# Designing a minibinder for CheW

The target is the chemotaxis protein CheW from Pseudomonadota.

Target sequence: MLFMQFKIDDDRYVIEAKDIIEIVPFANLKRIPKAPPYVAGLLNYRGDTVPVIDVCFLMSEKLCEFKLSSRIALVNYKDDEGKLVCLGLLIEHLTETVRFDEKDFSNSGVALKDNPYLGKVVIDNNCIVQMVNIRKIIPEEAREILFNGSYSG

Starting binder sequence: GEVTVRQIDSNQVVAEYDGVEYDLSAFLLEDDNGLAFRVYLQDLTTGEYWRVNADDEAQELAARIADDPYGEDADADYAELFLLALADVRSR

In silico complex, binder last:
Amino acid sequence: MLFMQFKIDDDRYVIEAKDIIEIVPFANLKRIPKAPPYVAGLLNYRGDTVPVIDVCFLMSEKLCEFKLSSRIALVNYKDDEGKLVCLGLLIEHLTETVRFDEKDFSNSGVALKDNPYLGKVVIDNNCIVQMVNIRKIIPEEAREILFNGSYSG
Amino acid sequence: GEVTVRQIDSNQVVAEYDGVEYDLSAFLLEDDNGLAFRVYLQDLTTGEYWRVNADDEAQELAARIADDPYGEDADADYAELFLLALADVRSR
Repeated sequence: MLFMQFKIDDDRYVIEAKDIIEIVPFANLKRIPKAPPYVAGLLNYRGDTVPVIDVCFLMSEKLCEFKLSSRIALVNYKDDEGKLVCLGLLIEHLTETVRFDEKDFSNSGVALKDNPYLGKVVIDNNCIVQMVNIRKIIPEEAREILFNGSYSG
Repeated sequence: GEVTVRQIDSNQVVAEYDGVEYDLSAFLLEDDNGLAFRVYLQDLTTGEYWRVNADDEAQELAARIADDPYGEDADADYAELFLLALADVRSR
């Protein structure tokens, strides 16, 4: 399976490349008043409004730095009703593509209850690499703010 | 005119051409035909950006850069890829 890798504080993570619609350069985002701090804002993507999650903040409570190497990965987000909507993931240093066999992944520990977006793990060169589950990346509280019309409609 | 490049990351440069700065980046991803590079160009003055139609020549350049992104030929290869990207965008 093909994955896009990123790092947060030297910890390695991957997302499935099949879920990536587009990779767009860093852009100024419109802030959403009263949104949780991991909500980076709204992106105008070809006339459509796309909510963006700061993955660096979500996972480490440190904002993504505002620099040329930062990227927004546009992904297919599937809500609980099965509706596909576009979601932006703001990530630093999204550069490396890696391939892992599904058989090499194993279940991780119980810490998953506090961070449900963390999935299975694989060992690569004696390092743990962890999958991020896009379907669980948005905490429930943010879904009401970001997709209220989309989830309601 | 002349193209000057400044490398930002292994897969990304800023290219200056005719007084305008551009961001050029390439990502190896999977499409219907297997692994291929997706090449992106952005005008840093206006913020407008494009996914480049990366033909065989552009794919070969992107692959060569990815094999040795900090090598002796990297700046020249990026400059050539930039010119292909700019020509594609201007032909639309």

All structures here are computed models, and the effects on binding are estimates that no experiment has tested.

## The outer strands of the binder

Q: Binder Arg51 forms a salt bridge with target Glu22. What does R51A do?

A: Predicted affinity is about the same, so the starting design stays. Ala51 hardly reaches Glu22, while binder Phe27 and Leu28 pick up contacts with target Met4 and Leu2, respectively. The bridge may be dispensable because binder Arg38 and Tyr40 also engage Glu22.

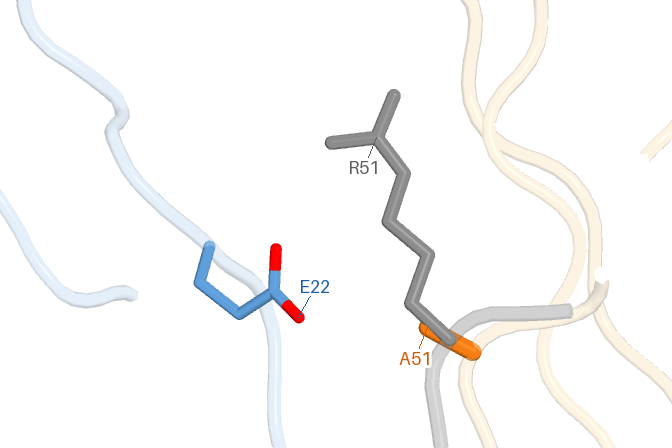
R51A beside target Glu22, with the old side chain in gray, the new one in orange and the target in blue. Dashes in these pictures mark polar contacts in a single prediction; the discussion ignores those that don't recur across predictions.

Q: Binder Gln12 hydrogen-bonds to the backbone of target Leu68, and binder Tyr49 rests against target Val24 and Pro25. What follows from Q12S/Y49N?

A: The model suggests little change in binding, and neither mutation is kept. Ser12 only grazes target Arg71, and Asn49 retains Pro25 but not Val24. Binder Asp9 loses its hydrogen bond to target His93, while binder Ser10 gains one to the backbone of target Thr95. Gains and losses may offset each other.

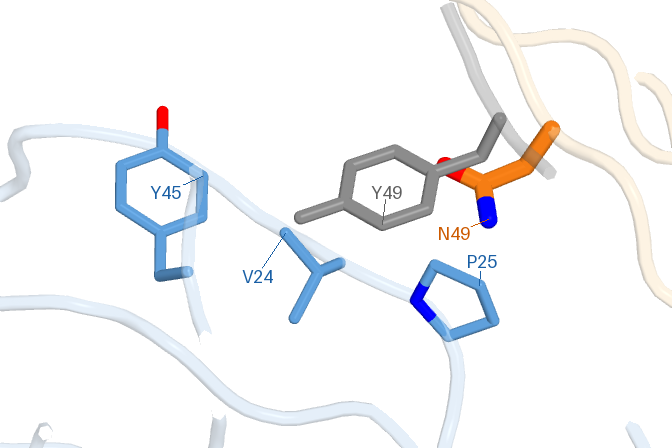
Y49N with target Val24, Pro25 and Tyr45.

Q: Binder Asp9 hydrogen-bonds to target His93 and touches Thr95, while binder Leu28 makes a backbone hydrogen bond to target Thr97. How does D9N/L28F fare?

A: Affinity is expected to stay much the same, and the pair is set aside. Asn9 bonds to Thr95 instead of His93, and Phe28 lies against target Leu2 without the backbone bond. The step appears to trade contacts of similar worth.

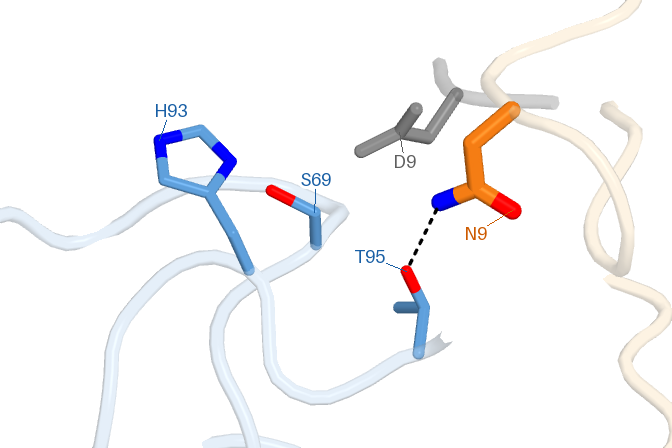
D9N with target Ser69, His93 and Thr95.

Q: D9E lengthens that same binder aspartate, next to target His93 and Thr95, by a methylene group. What is the effect?

A: The mutation is expected to enhance affinity, giving the best design so far. Glu9 keeps the His93 hydrogen bond and the Thr95 contact and also reaches target Ser69. Elsewhere, binder Phe27 meets target Met4, and binder Tyr49 bonds to the backbone of target Ile23. The longer side chain probably covers more surface while preserving its polar partner.

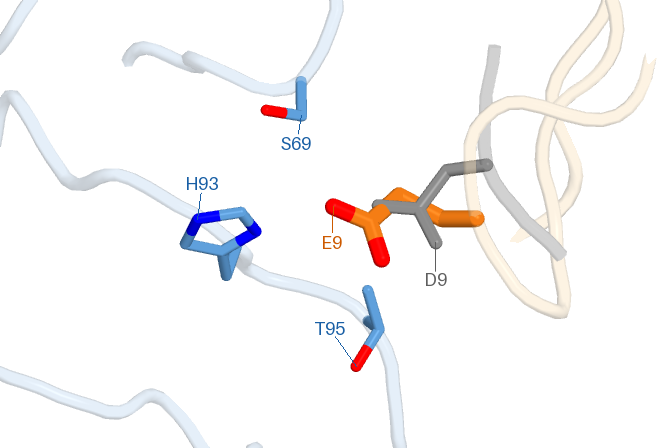
D9E with target Ser69, His93 and Thr95.

Q: Binder Tyr49 now bonds to the backbone of target Ile23 and covers Val24 and Pro25, whereas binder Tyr78, in a helix, has no lasting target contact. What happens with Y49F/Y78F?

A: The design is predicted to bind more tightly, and both mutations carry forward. Phe49 gives up the hydrogen bond but stays against Val24 and Pro25, and a contact between binder Leu44 and target Leu68 disappears. A plain aromatic ring may suit the nonpolar valine and proline. Phe78 still has no stable contact with the target but could act through the binder's fold, so neither mutation can be credited alone.

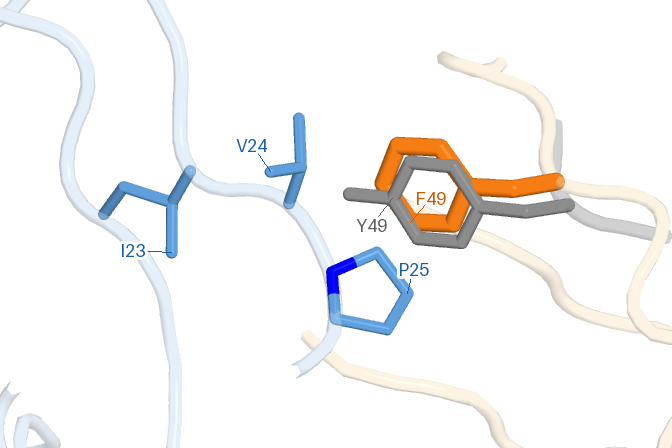
Y49F with target Ile23, Val24 and Pro25.

## Around target Glu22, Arg71 and His93

Q: Binder Leu29 touches target Ile20. Binder Arg38 forms a salt bridge with target Glu22 and bonds to the backbone of Ile21. What does L29K/R38E do?

A: By the model, this variant is far less likely to bind, and it is dropped. Lys29 bonds to the Ile20 backbone, but Glu38 has no steady partner, and binder Tyr40 and Arg51 lose their polar links to Glu22. Placing an acid near Glu22 plausibly disrupts the whole network, although a lysine at a nonpolar position may also contribute.

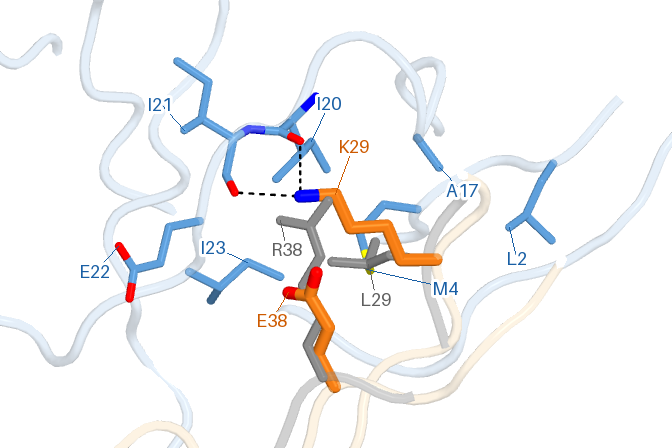
L29K/R38E with target residues including Ile20, Ile21, Glu22 and Ile23.

Q: Binder Asn11, in a loop, touches target Thr95, and binder Asp23 forms a salt bridge with target Arg71. How does N11S/D23Y compare with the best design so far?

A: It is predicted to bind much more weakly and is not kept. The binder sits differently on the target, with Ser11 hydrogen-bonded to Arg71 and Tyr23 against target Ala27. The lost salt bridge may have helped set the original orientation, but this step does not separate the two mutations.

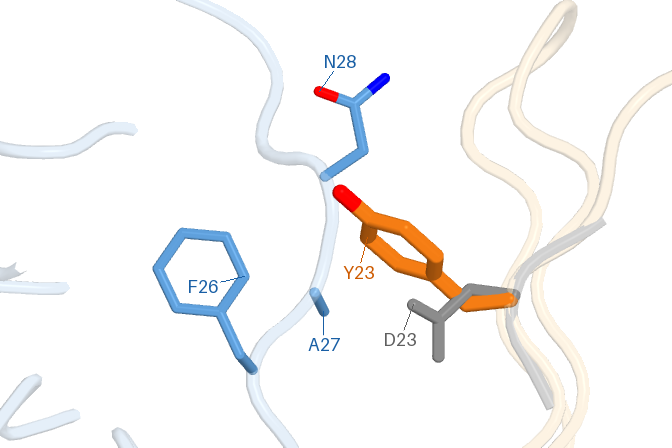
D23Y near target Phe26, Ala27 and Asn28, with the old binder overlaid on the new pose.

Q: Binder Tyr40 lies against target Glu22 and Ile23, hydrogen-bonding to the former and to the backbone of the latter. What comes of Y40S?

A: A large reduction in affinity is expected, so Tyr40 stays. Ser40 only brushes Ile23, and binder Arg38 loses its salt bridge to Glu22. Serine retains a hydroxyl but seems too short to deliver it. The tyrosine ring probably both fills space and organizes the neighboring charges.

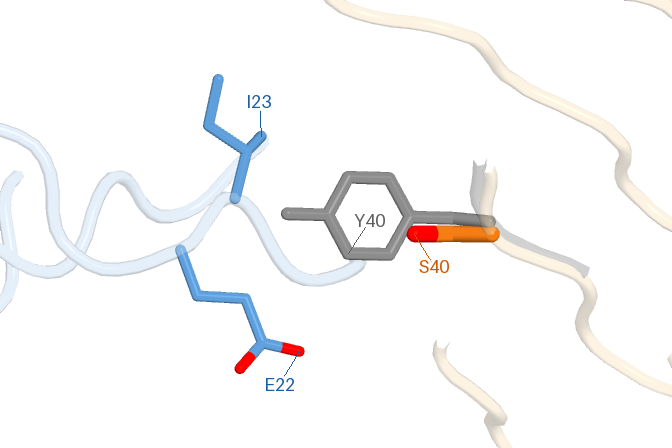
Y40S with target Glu22 and Ile23.

Q: Binder Glu9 contacts target Ser69, His93 and Thr95, and binder Phe49 covers target Val24 and Pro25. What does E9A/F49D do?

A: The variant is less likely to bind, by the model, and is discarded. Ala9 keeps only Thr95, and Asp49 only Pro25. Losing the His93 hydrogen bond and putting a charge against a nonpolar surface could each account for the decline.

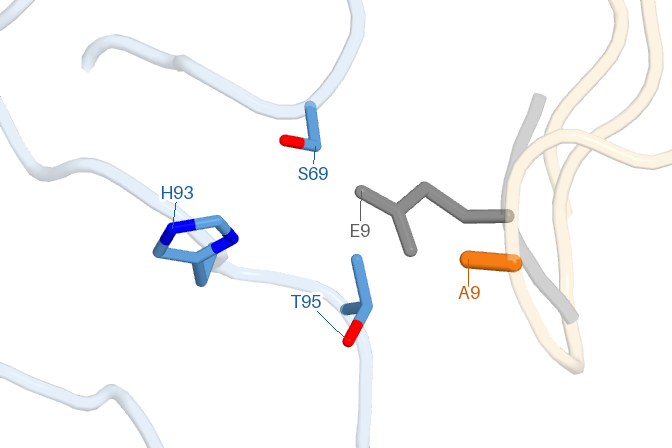
E9A with target Ser69, His93 and Thr95.

## The surface from target Leu2 to Ile23 and its borders

Q: Binder Leu35, in the fourth strand, touches target Leu2. What is the result of L35P?

A: Tighter binding is predicted, and Pro35 joins the best design so far. It touches Leu2 just as leucine does, so the contacts do not explain the gain. One possibility is that proline's restricted backbone steadies this part of the binder.

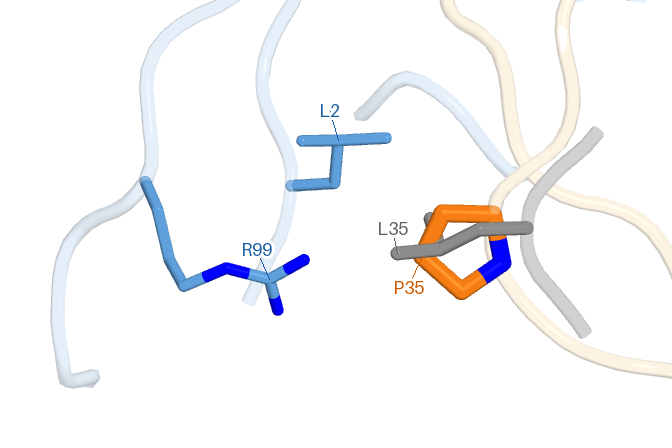
L35P with target Leu2 and Arg99.

Q: Binder Phe27 sits among target Met4, Ile23 and Arg71. How does F27W fare?

A: The mutation is expected to reduce affinity and is not adopted. Trp27 keeps those neighbors and adds target Leu94 and Thr95, but binder Ser25 loses its hydrogen bond to Arg71. The larger ring may crowd the site, so touching more residues need not mean a better fit.

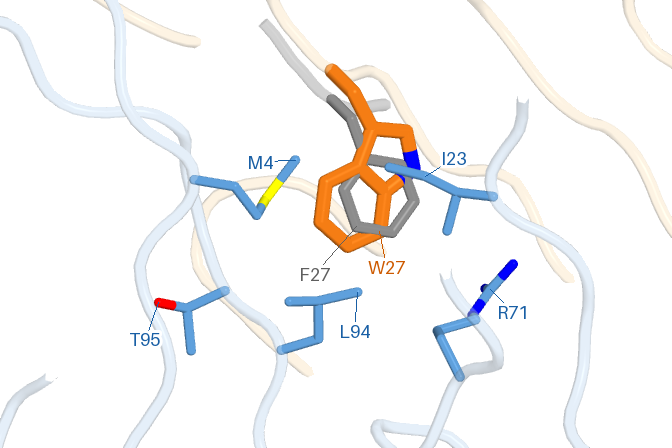
F27W with target Met4, Ile23, Arg71, Leu94 and Thr95.

Q: Binder Arg51 still forms its salt bridge with target Glu22. What happens with R51Y?

A: The design is predicted to bind far more weakly, and Arg51 remains. Tyr51 presses against target Glu22 and Arg46, while binder Leu29 and Pro35 lose contact with target Met4 and Leu2, respectively. Since alanine is tolerated here in the starting design, the missing bridge is unlikely to be the whole cause. The bulky ring more likely disturbs how the binder sits.

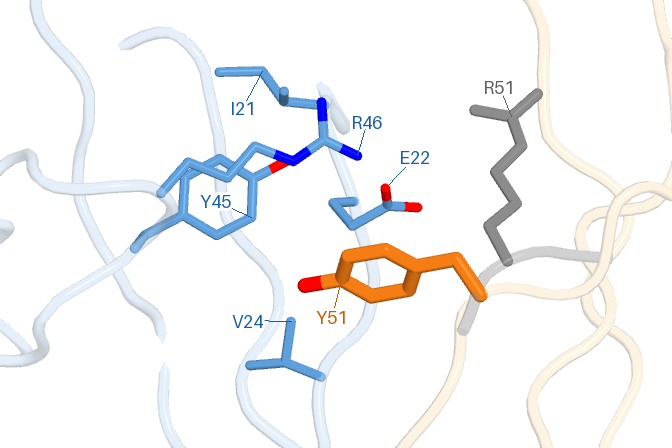
R51Y with target Ile21, Glu22, Val24, Tyr45 and Arg46.

Q: Binder Leu29 nestles against target Met4, Ile20 and Ile23. What does L29V change?

A: Binding becomes less likely, by the model, so leucine is retained. Val29 only skims target Leu2, Met4 and Ile23. Valine appears too short to fill this nonpolar patch, and a new hydrogen bond from binder Arg38 to the backbone of target Ile20 does not make up the difference.

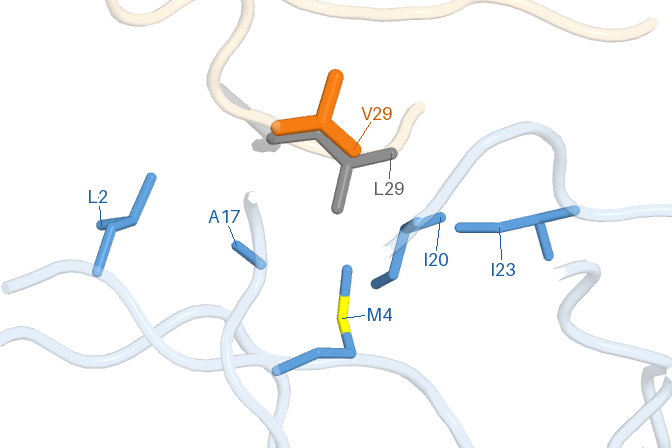
L29V with target Leu2, Met4, Ala17, Ile20 and Ile23.

Q: Binder Leu28 touches target Leu2 and Thr97, with a backbone hydrogen bond to the latter. Binder Glu30 scarcely reaches target Leu2, Ala17 and Lys18. What follows from L28F/E30Q?

A: Predicted affinity is essentially unchanged, and neither mutation carries forward. Phe28 reproduces leucine's contacts, and Gln30 settles against Ala17 and Lys18. Together with D9N/L28F, this suggests that position 28 accepts either nonpolar side chain.

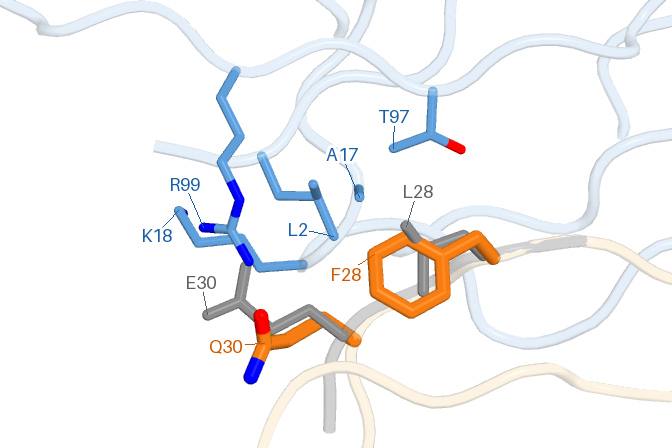
L28F/E30Q with target Leu2, Ala17, Lys18, Thr97 and Arg99.

Q: F27V replaces the binder ring that lies among target Met4, Ile23 and Arg71. How does it compare?

A: Weaker binding is predicted, and Phe27 stays. Val27 makes only glancing contact with Met4 and Ile23, and binder Leu29 loses its hold on both. With tryptophan also disfavored, the site seems to suit a side chain of about phenylalanine's size.

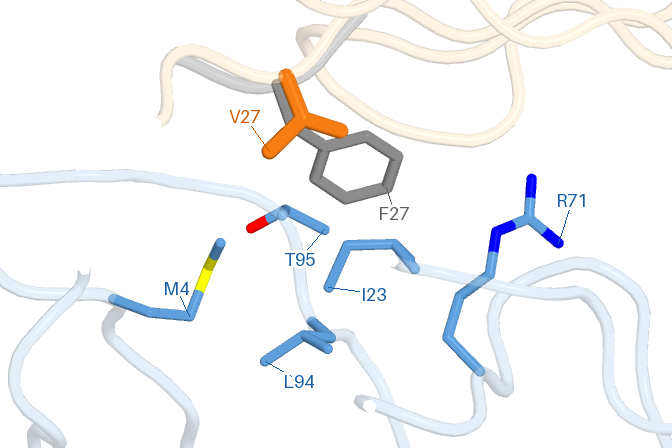
F27V with target Met4, Ile23, Arg71, Leu94 and Thr95.

## The polar flanks

Q: Binder Glu9 engages target Ser69, His93 and Thr95, and binder Tyr40 engages target Glu22 and Ile23. What does E9T/Y40E do?

A: The pair is expected to reduce affinity sharply and is rejected. Thr9 keeps only Thr95, Glu40 puts a negative charge beside Glu22, and binder Arg38 loses its salt bridge. Repulsion and loss of the ring are likely causes, in line with Y40S, though Thr9 may share the blame.

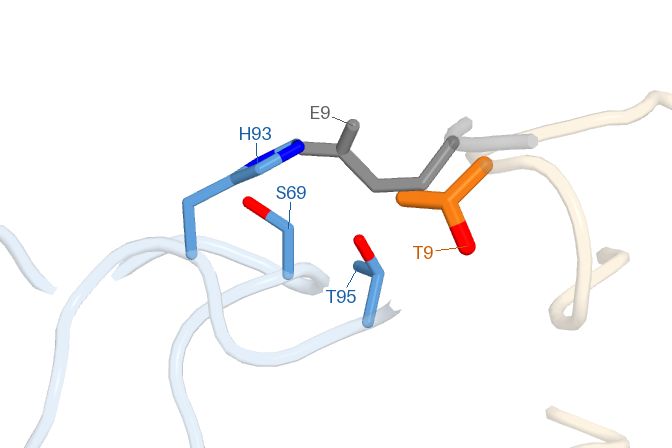
E9T with target Ser69, His93 and Thr95.

Q: Binder Glu9 bonds to target His93 and touches Ser69 and Thr95, while binder Gln12 bonds to the backbone of target Leu68. What is the effect of E9D/Q12E?

A: This variant is predicted to bind more weakly and is not kept. Asp9 holds His93 and Thr95 but loses Ser69, and Glu12 exchanges the backbone bond for a salt bridge with target Arg71. Undoing the favorable D9E probably contributes, and the new bridge does not offset the losses.

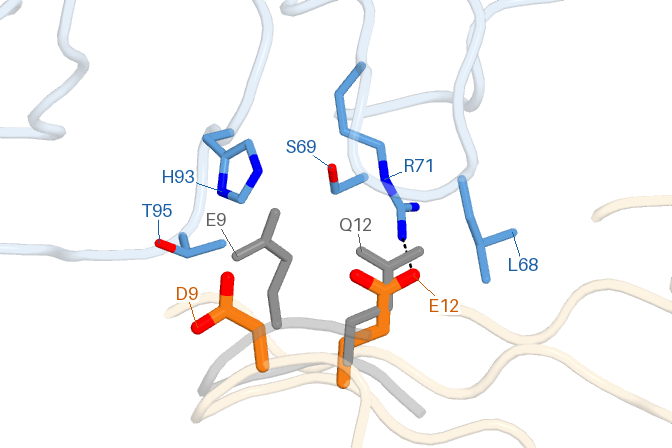
E9D/Q12E with target Leu68, Ser69, Arg71, His93 and Thr95.

## The whole interface

The best design overall carries D9E/L35P/Y49F/Y78F. It is predicted to bind much more tightly than the starting design, and its interface is modeled with confidence.

Final binder sequence: GEVTVRQIESNQVVAEYDGVEYDLSAFLLEDDNGPAFRVYLQDLTTGEFWRVNADDEAQELAARIADDPYGEDADADFAELFLLALADVRSR

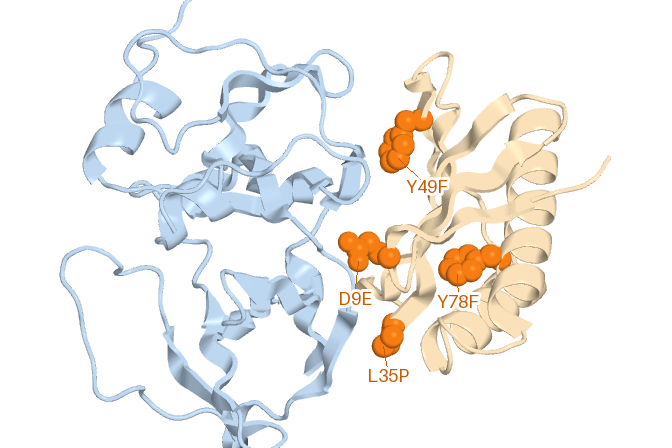
The final complex, with the target in pale blue, the binder in pale orange and the side chains that differ from the start as orange spheres.

The predictions favor a binder sheet with a closely fitted nonpolar center. Binder Phe27 and Leu29 cover target Met4 and Ile23, with Pro35 against target Leu2 and Phe49 over target Val24 and Pro25, although the gain with Phe49 is seen only together with Phe78. Binder position 28 appears to accept leucine or phenylalanine.

Around this center, they favor binder Tyr40 and Arg38 at target Glu22 and the adjoining backbone, a glutamate at position 9 that spans target Ser69, His93 and Thr95, and probably an aspartate at position 23 facing target Arg71. On the binder, they argue against acids at positions 38 and 40, shorter side chains at 27, 29 and 40, tryptophan at 27 and tyrosine at 51.